The target is phosphoglycolate phosphatase from Eubacteriales.

Target sequence: MMMKEMETAMKYQHVIWDWNGTLLDDSLASAQALDRMMRNRNLGSVTLEEYRNRITYPVIQLYYEAGFDFVNESYEDMCEEYIRYYKENAATVALHEDAVGLLSWLRDRGVRQHIVSASEYGILVAQIAHYGIRDYFDTISGQKNNRGDSKEHLARELMASLCADPDKVLVIGDTIHDFEVANHIGAHCFLVTNGHCSEARLLATGAPVFPSLDAIRQALEQEA

Starting minibinder sequence: SSSAEATAERLAELLKILRKTTEKFLEQYRKAKSEEERRKLLRHFGGFLRSLAREMALVIESA

This is the structural model for those sequences.
Amino acid sequence: MMMKEMETAMKYQHVIWDWNGTLLDDSLASAQALDRMMRNRNLGSVTLEEYRNRITYPVIQLYYEAGFDFVNESYEDMCEEYIRYYKENAATVALHEDAVGLLSWLRDRGVRQHIVSASEYGILVAQIAHYGIRDYFDTISGQKNNRGDSKEHLARELMASLCADPDKVLVIGDTIHDFEVANHIGAHCFLVTNGHCSEARLLATGAPVFPSLDAIRQALEQEA
Amino acid sequence: SSSAEATAERLAELLKILRKTTEKFLEQYRKAKSEEERRKLLRHFGGFLRSLAREMALVIESA
């Protein structure tokens, strides 16, 4: 009875979530992994805020600009080293404090929720299960080995499967790439500054930018 | 910038990385003093080429 009445108030029928940096508060774990790799090679160091200003898509460019040597070291070994350090740092990583609140708030209003992530699918599913939030999501999409599927391709497939009106779809993310994914599928985009990308770079996209997921919730309440 | 411009810029940067890495590889391959060194350089460069091609393909798929 209450759910039925609340469902009629929402502007968006679907939310497409990014994972890393958006729901998962892992930006420090990533910055520390890169910092350690750079220090090991006498390439200097990087703070969290410097990391947020330097992170790139595709990531190989970040390593190149930082001075990593792809001739005398295996790039594949560098990627494995990053994953190892990230996992060590991420042992104590949690969801953003306000993540469950927003997930619950949207569910209570009949909004269907999905994850599209550049993360490897197996890792993504394991993390979601660890935090006990699987039941919030209708669809979980991640990278699968040797398919070459981009995040844009995954989002496009999801849109087709939902037969969704793009004007009723909201992408929530923390990077410029999330904004590009939203544009690719014609959806609306909200960006948070407490993830992997600096506020200045996010503001340059022209998308609405918020300090937190709870600020997004407040904006959505005002739109309803 | 536009989506097409962003894609072109990303591919151009990857091509620059390819060119510079290949030049460095060739210089070191020619200077290598043993077959072990040459084999290691070839292995690393082959792996780099596969990874770079995968990144370029992802950029194209994102377009």

All structures and binding effects described here are inferred by computation, and none has been measured.

Step 1 applies R10P+H44V+E55Q+E61R to the starting design, and predicted affinity falls sharply. Beforehand, binder R10 forms a salt bridge with target E180 and a hydrogen bond to the backbone of target Y57, while binder H44 hydrogen-bonds to the backbone of target V71. The variant cannot be placed reliably, so its contacts are unknown. Proline and valine side chains cannot make these bonds, and proline may also distort the first helix, but no single mutation can be blamed.

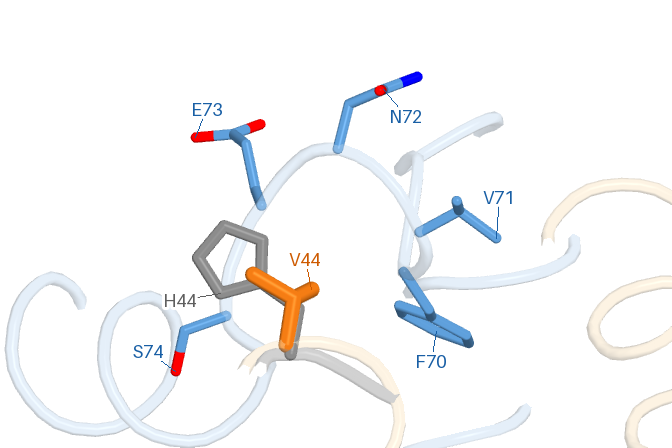
H44V, laid onto the earlier pose near target residues F70 to S74, with the old side chain gray, the new one orange and the target's residues blue. Only one of the repeated predictions is pictured each time, with dashes for its possible hydrogen bonds; the text counts only contacts that most of the models share.

In step 2, K24Q+F48Y+R50V+E55S is predicted to weaken binding greatly. The mutations remove the charge that pairs binder K24 with target D69, add a hydroxyl where binder F48 rests against target I60 and F70, and shorten binder E55, which lies against target P58 and I60. No trustworthy model of the complex emerges, and any of these changes could contribute.

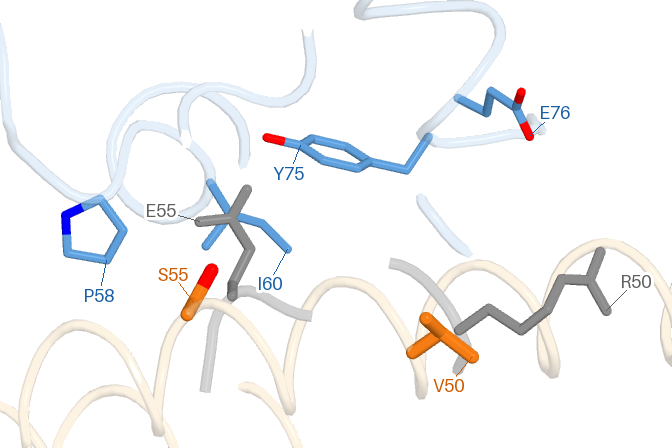
E55S and R50V, with target P58, I60, Y75 and E76.

Step 3 tests R50E alone, which is predicted to be tolerated, with no real gain. Neither arginine nor glutamate at this position on the binder's second helix keeps a lasting contact with the target, which probably explains why reversing the charge matters so little.

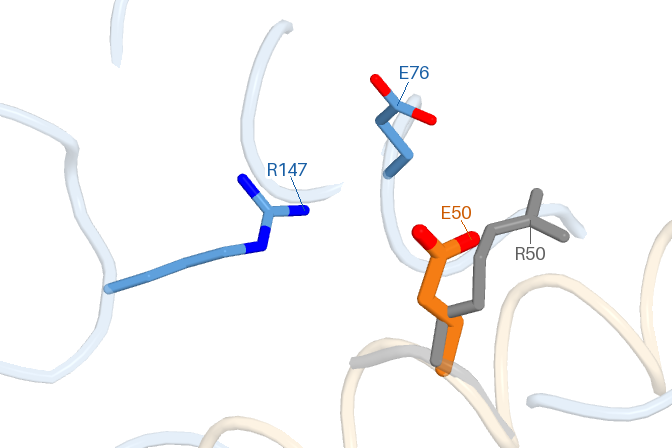
R50E, with target E76 and R147.

With R50N in step 4, predicted affinity is again essentially unchanged. Asparagine also stays out of the interface, and binder E55 loses its contact with target I60 at no evident cost. Together, the two single mutations suggest that R50V is an unlikely cause of the loss in step 2.

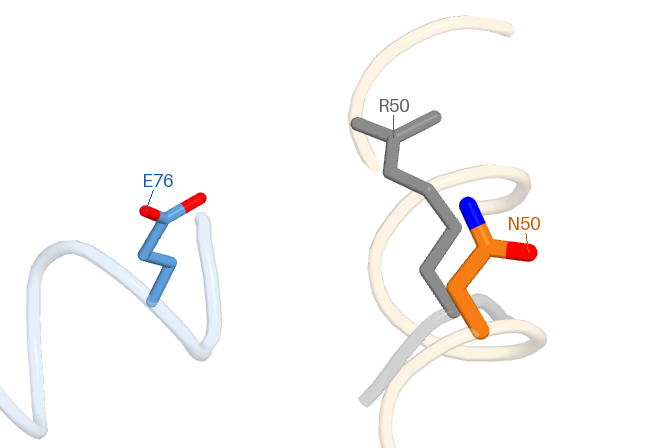
R50N, with target E76.

Step 5, A6E, leaves predicted affinity about level. On the binder's first helix, A6 only grazes target E180, and the glutamate puts a second negative charge close to it. Repulsion might be expected, but perhaps a flexible side chain at the rim can accommodate it. The starting design remains the best design so far.

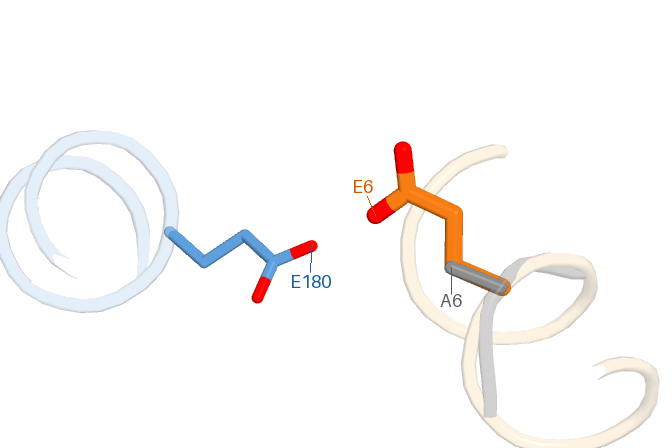
A6E beside target E180.

Step 6 introduces H44N, and predicted affinity rises. Histidine at this second-helix position hydrogen-bonds to the backbone of target V71 and lies against N72, E73 and S74 in the same target loop. Asparagine keeps the hydrogen bond and the E73 contact. Binder Q28 and L41 now settle against target V71, although Q28 gives up its hydrogen bond to target N72 and binder E55 leaves target I60. A smaller hydrogen-bond donor plausibly lets the loop sit more snugly against both helices. H44N is carried forward.

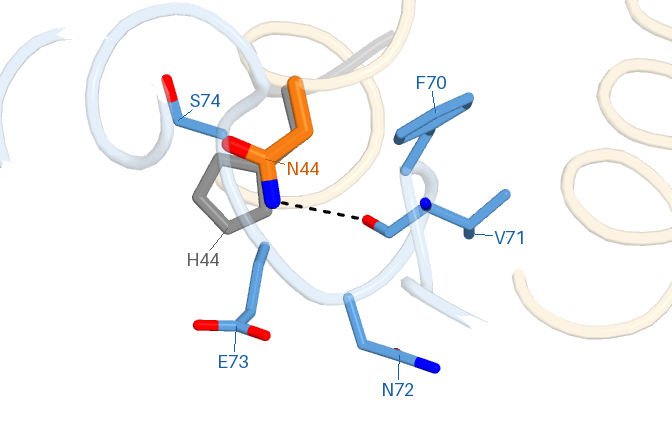
H44N, with target F70, V71, N72, E73 and S74.

Adding S2R+R10K+E13V in step 7 is predicted to strengthen binding. Binder E13 touches target Q61 but sits near the negative charge of target E65, and valine keeps the contact without the likely repulsion. Lysine at binder position 10 retains the salt bridge to target E180 and lies against target Y57 and P58, though arginine's hydrogen bond to the Y57 backbone is gone. Binder position 2 stays clear of the target. Relief of the charge conflict is a reasonable explanation, but it is not tested separately. All three mutations join the best design so far.

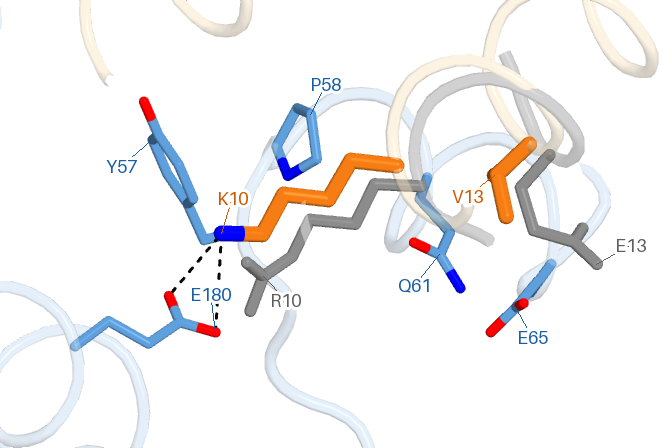
R10K and E13V, with target Y57, P58, Q61, E65 and E180.

Step 8, K10R+Q28N+S51A, is predicted to be tolerated but brings no advantage. Each replacement does much the same job as its predecessor: arginine pairs with target E180, asparagine hydrogen-bonds to target N72, and alanine touches target Y75. Binder position 10 loses its contact with target P58, while position 28 gains one with target V71. The set is not retained.

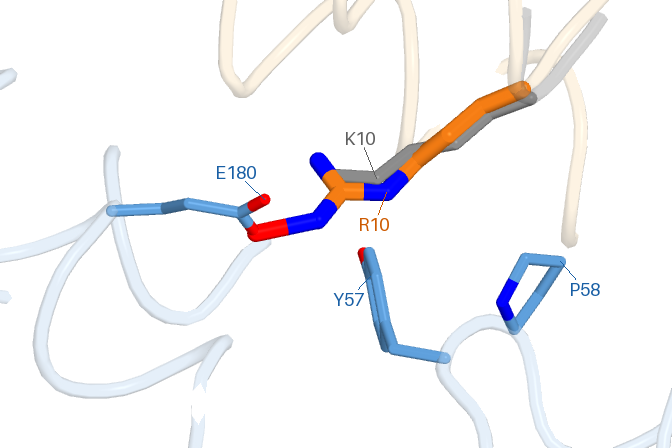
K10R, with target Y57, P58 and E180.

For F25M+N44Q+L52P+E61L in step 9, predicted affinity is much lower. In the best design so far, binder F25 and N44 both engage target V71, and binder E61 hydrogen-bonds to target S150 and H153 and forms a salt bridge with target R156. Leucine cannot replace those polar interactions. Binder L52 only brushes target I60, but a proline there would be expected to disrupt the second helix. These explanations remain tentative because the variant has no dependable binding arrangement.

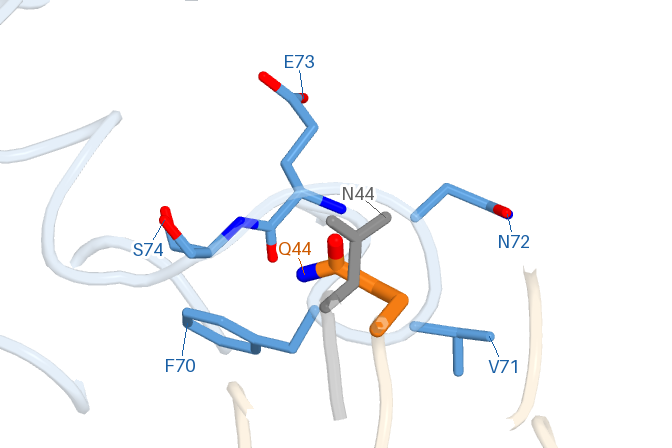
N44Q, with target residues F70 to S74.

Step 10 brings V13E+N44Y+R54K+L58K, which is far inferior by the score. The binder sits differently on the target. Its Y44 lies against target D69 without asparagine's hydrogen bond to target V71, and its position 13 moves from target Q61 to P58. Where binder L58 touches target G148 and S150, lysine instead pairs with target E76, while binder position 54 remains unengaged. Tyrosine may be too bulky for the original fit against the loop, and the new salt bridge evidently does not make up for what is lost.

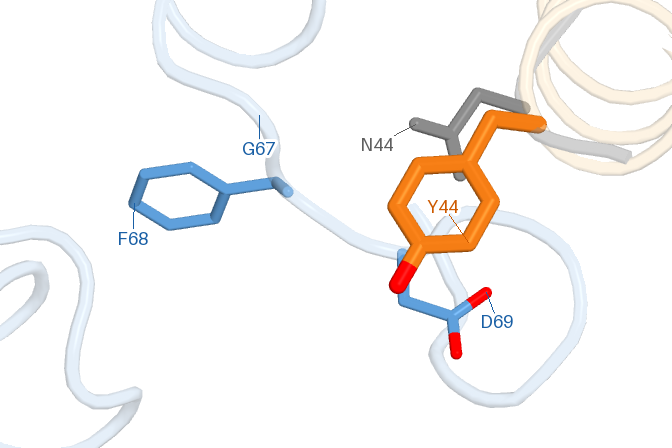
N44Y near target G67, F68 and D69, with the old binder laid onto the new pose.

In step 11, I17K+F25Y+S62T+A63V is predicted to be severely damaging. Binder I17 nestles against target Q61, Y64 and F70, so lysine would bring a charge onto a largely aromatic patch. The other mutations add a hydroxyl beside target V71, a methyl group where binder S62 hydrogen-bonds to target Y57 and E152, and bulk near target H184. Burying the lysine is a plausible problem, but the modelled complex is too uncertain to confirm it.

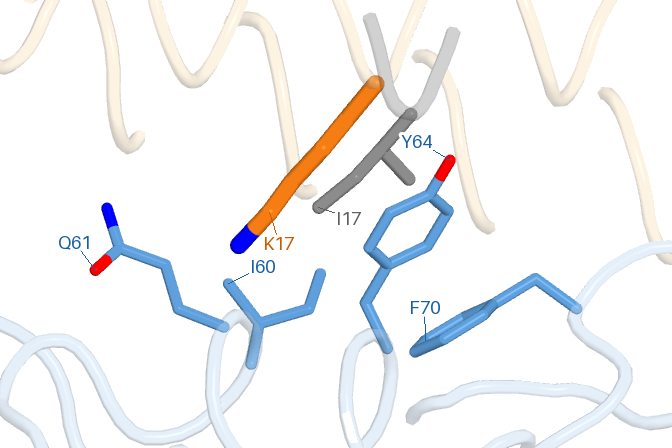
I17K, with target I60, Q61, Y64 and F70.

Step 12 combines Q28D+L41K+S51A+L58Q, and predicted affinity is higher. Binder K41 preserves leucine's contact with target V71 and adds a hydrogen bond to target N72, a double role suited to its long chain and polar tip. Binder D28 keeps its position's hydrogen bond to N72, despite the nearby negative charge of target D69. Binder A51 still touches target Y75, whereas binder Q58 only skims the target loop around G148 and S150.

Elsewhere, binder T21, K24 and N44 gain packing against target F70, D69 and V71, respectively, while binder K10 loses target P58 and binder I17 loses target F70. A closer hold on the target's D69 to N72 stretch may outweigh these losses, although the credit belongs to the whole set. All four mutations are carried forward.

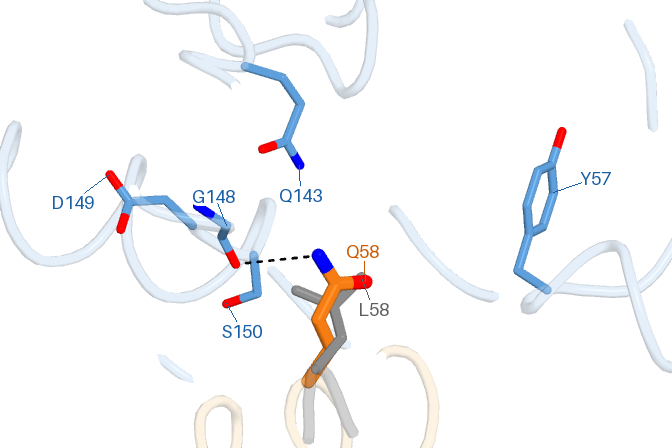
L58Q, with target Y57, Q143, G148, D149 and S150.

With K41L+F45R+F48V in step 13, predicted affinity falls steeply. The binder shifts, and its restored L41 holds neither target V71 nor N72. Binder R45 reaches target Y64 in place of a faint contact with target F70, and binder V48 touches target I60, Y64 and F70 with far less surface than phenylalanine offers. Binder K24 also loses its salt bridge to target D69, and binder K20 leaves Y64. Replacing two aromatic residues may both underfill the hydrophobic patch and alter how the helices pack together.

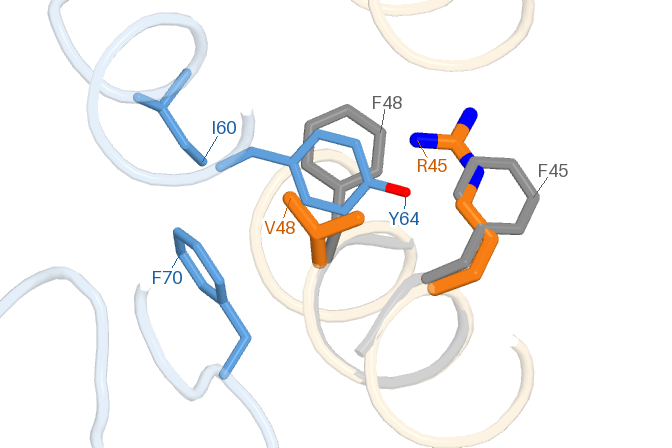
F48V and F45R near target I60, Y64 and F70, with the old binder laid onto the new pose.

Step 14, K10E+L14I+F25M+N44Q, is predicted to weaken binding. The binder takes a different orientation, with E10 hydrogen-bonding to target H153 in place of lysine's salt bridge to target E180. Binder I14 lacks leucine's contact with target P58, and binder M25 merely grazes target Y64 instead of covering V71. Binder Q44 bonds to the backbone of target Y64 and F68 rather than V71. Both the charge reversal and the longer amide could disfavor the earlier arrangement.

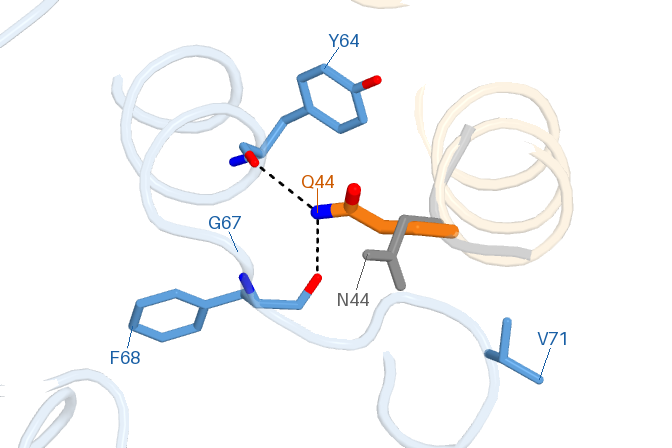
N44Q near target Y64, G67, F68 and V71, with the old binder laid onto the new pose.

The variant in step 15, L14I+K24E+F48Y+L52I, has lower predicted affinity. In another altered orientation, binder E24 has lost lysine's salt bridge to target D69 and lies against the similarly charged target E65. Binder I14 again misses target P58. Binder Y48 and I52 still meet target I60, with the tyrosine also reaching target Y64 and F70. Since that hydrophobic packing persists, the acid facing an acidic surface and the lost P58 contact are the more obvious suspects, though neither is isolated.

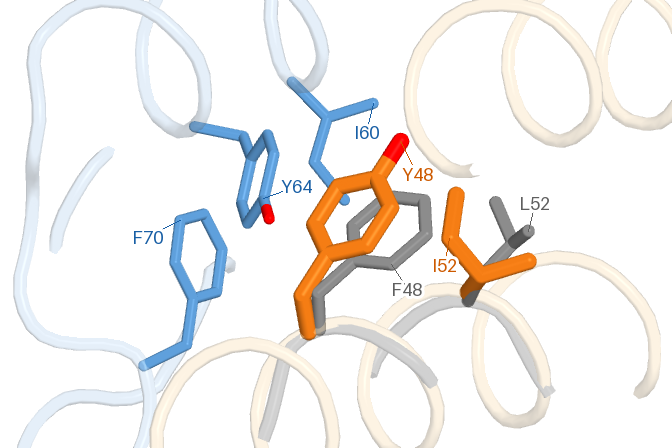
F48Y and L52I near target I60, Y64 and F70, with the old binder laid onto the new pose.

Step 16 makes T21K+K40N+N44Y+A51W, which is predicted to be highly damaging. The binder moves to a different surface. Its position 21 goes from target F70 to G186 and A187, its position 44 from target V71 and E73 to F179, C189 and G206 through P208, and its position 51 from target Y75 to E180, N183 and H184. Binder position 40 loses its glancing contact with the V71 loop. The larger side chains probably do not fit the original site, and the set is discarded.

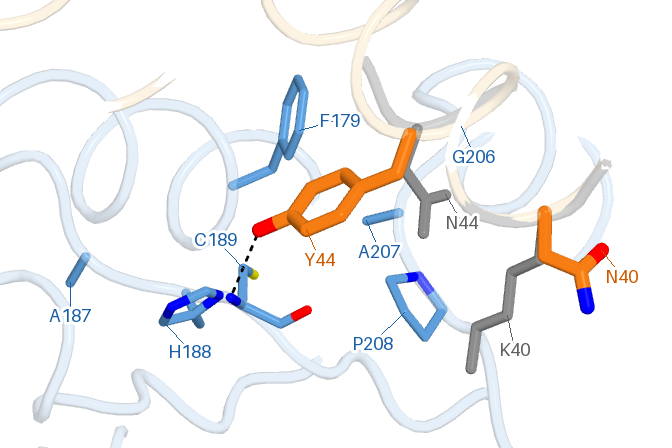
N44Y and K40N with target F179, A187 to C189 and G206 to P208, the old binder laid onto the new pose.

The best design overall comes from step 12. It carries S2R+R10K+E13V+Q28D+L41K+H44N+S51A+L58Q, its interface is modelled with confidence, and its predicted affinity is much higher than that of the starting design.

Final sequence: SRSAEATAEKLAVLLKILRKTTEKFLEDYRKAKSEEERRKKLRNFGGFLRALAREMAQVIESA

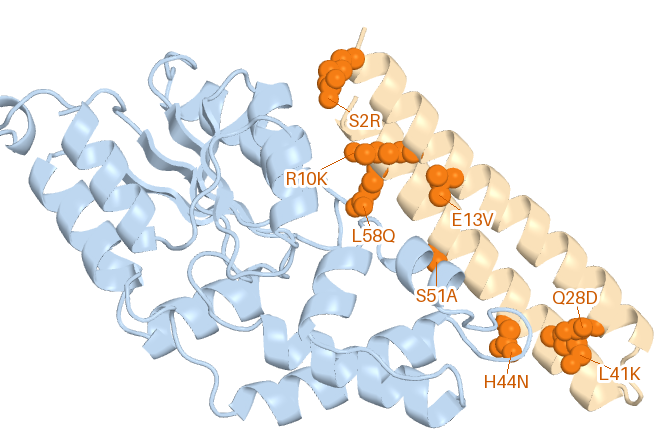
The whole final complex, with the target pale blue, the binder pale orange and the side chains that differ from the start as orange spheres.

The predictions favor a binder that combines nonpolar packing with a close hold on the target loop from D69 to E73. The clearest preference is for asparagine at binder position 44, bonded to the backbone of target V71, since this is the only gain traced to a single mutation. Around it, binder T21 and F25 cover target F70 and V71, binder K24 pairs with target D69, and polar groups at binder positions 28 and 41 reach target N72. Hydrophobic binder residues L14, I17, F48 and L52 cover target P58, I60, Y64 and F70, and a small residue at binder position 51 suits target Y75.

Elsewhere, the favored designs have lysine or arginine at position 10 for target E180, an uncharged residue at position 13 near target E65, and hydrogen-bonding side chains at positions 61 and 62 for target S150, E152 and H153. Binder positions 6 and 50 accept the single mutations tried. The predictions argue against prolines within the helices, acids at binder positions 10 and 24, charges facing the aromatic patch, a small residue at position 48, and larger residues at positions 44 and 51. Each of these cautions is an inference from mutations made in combination.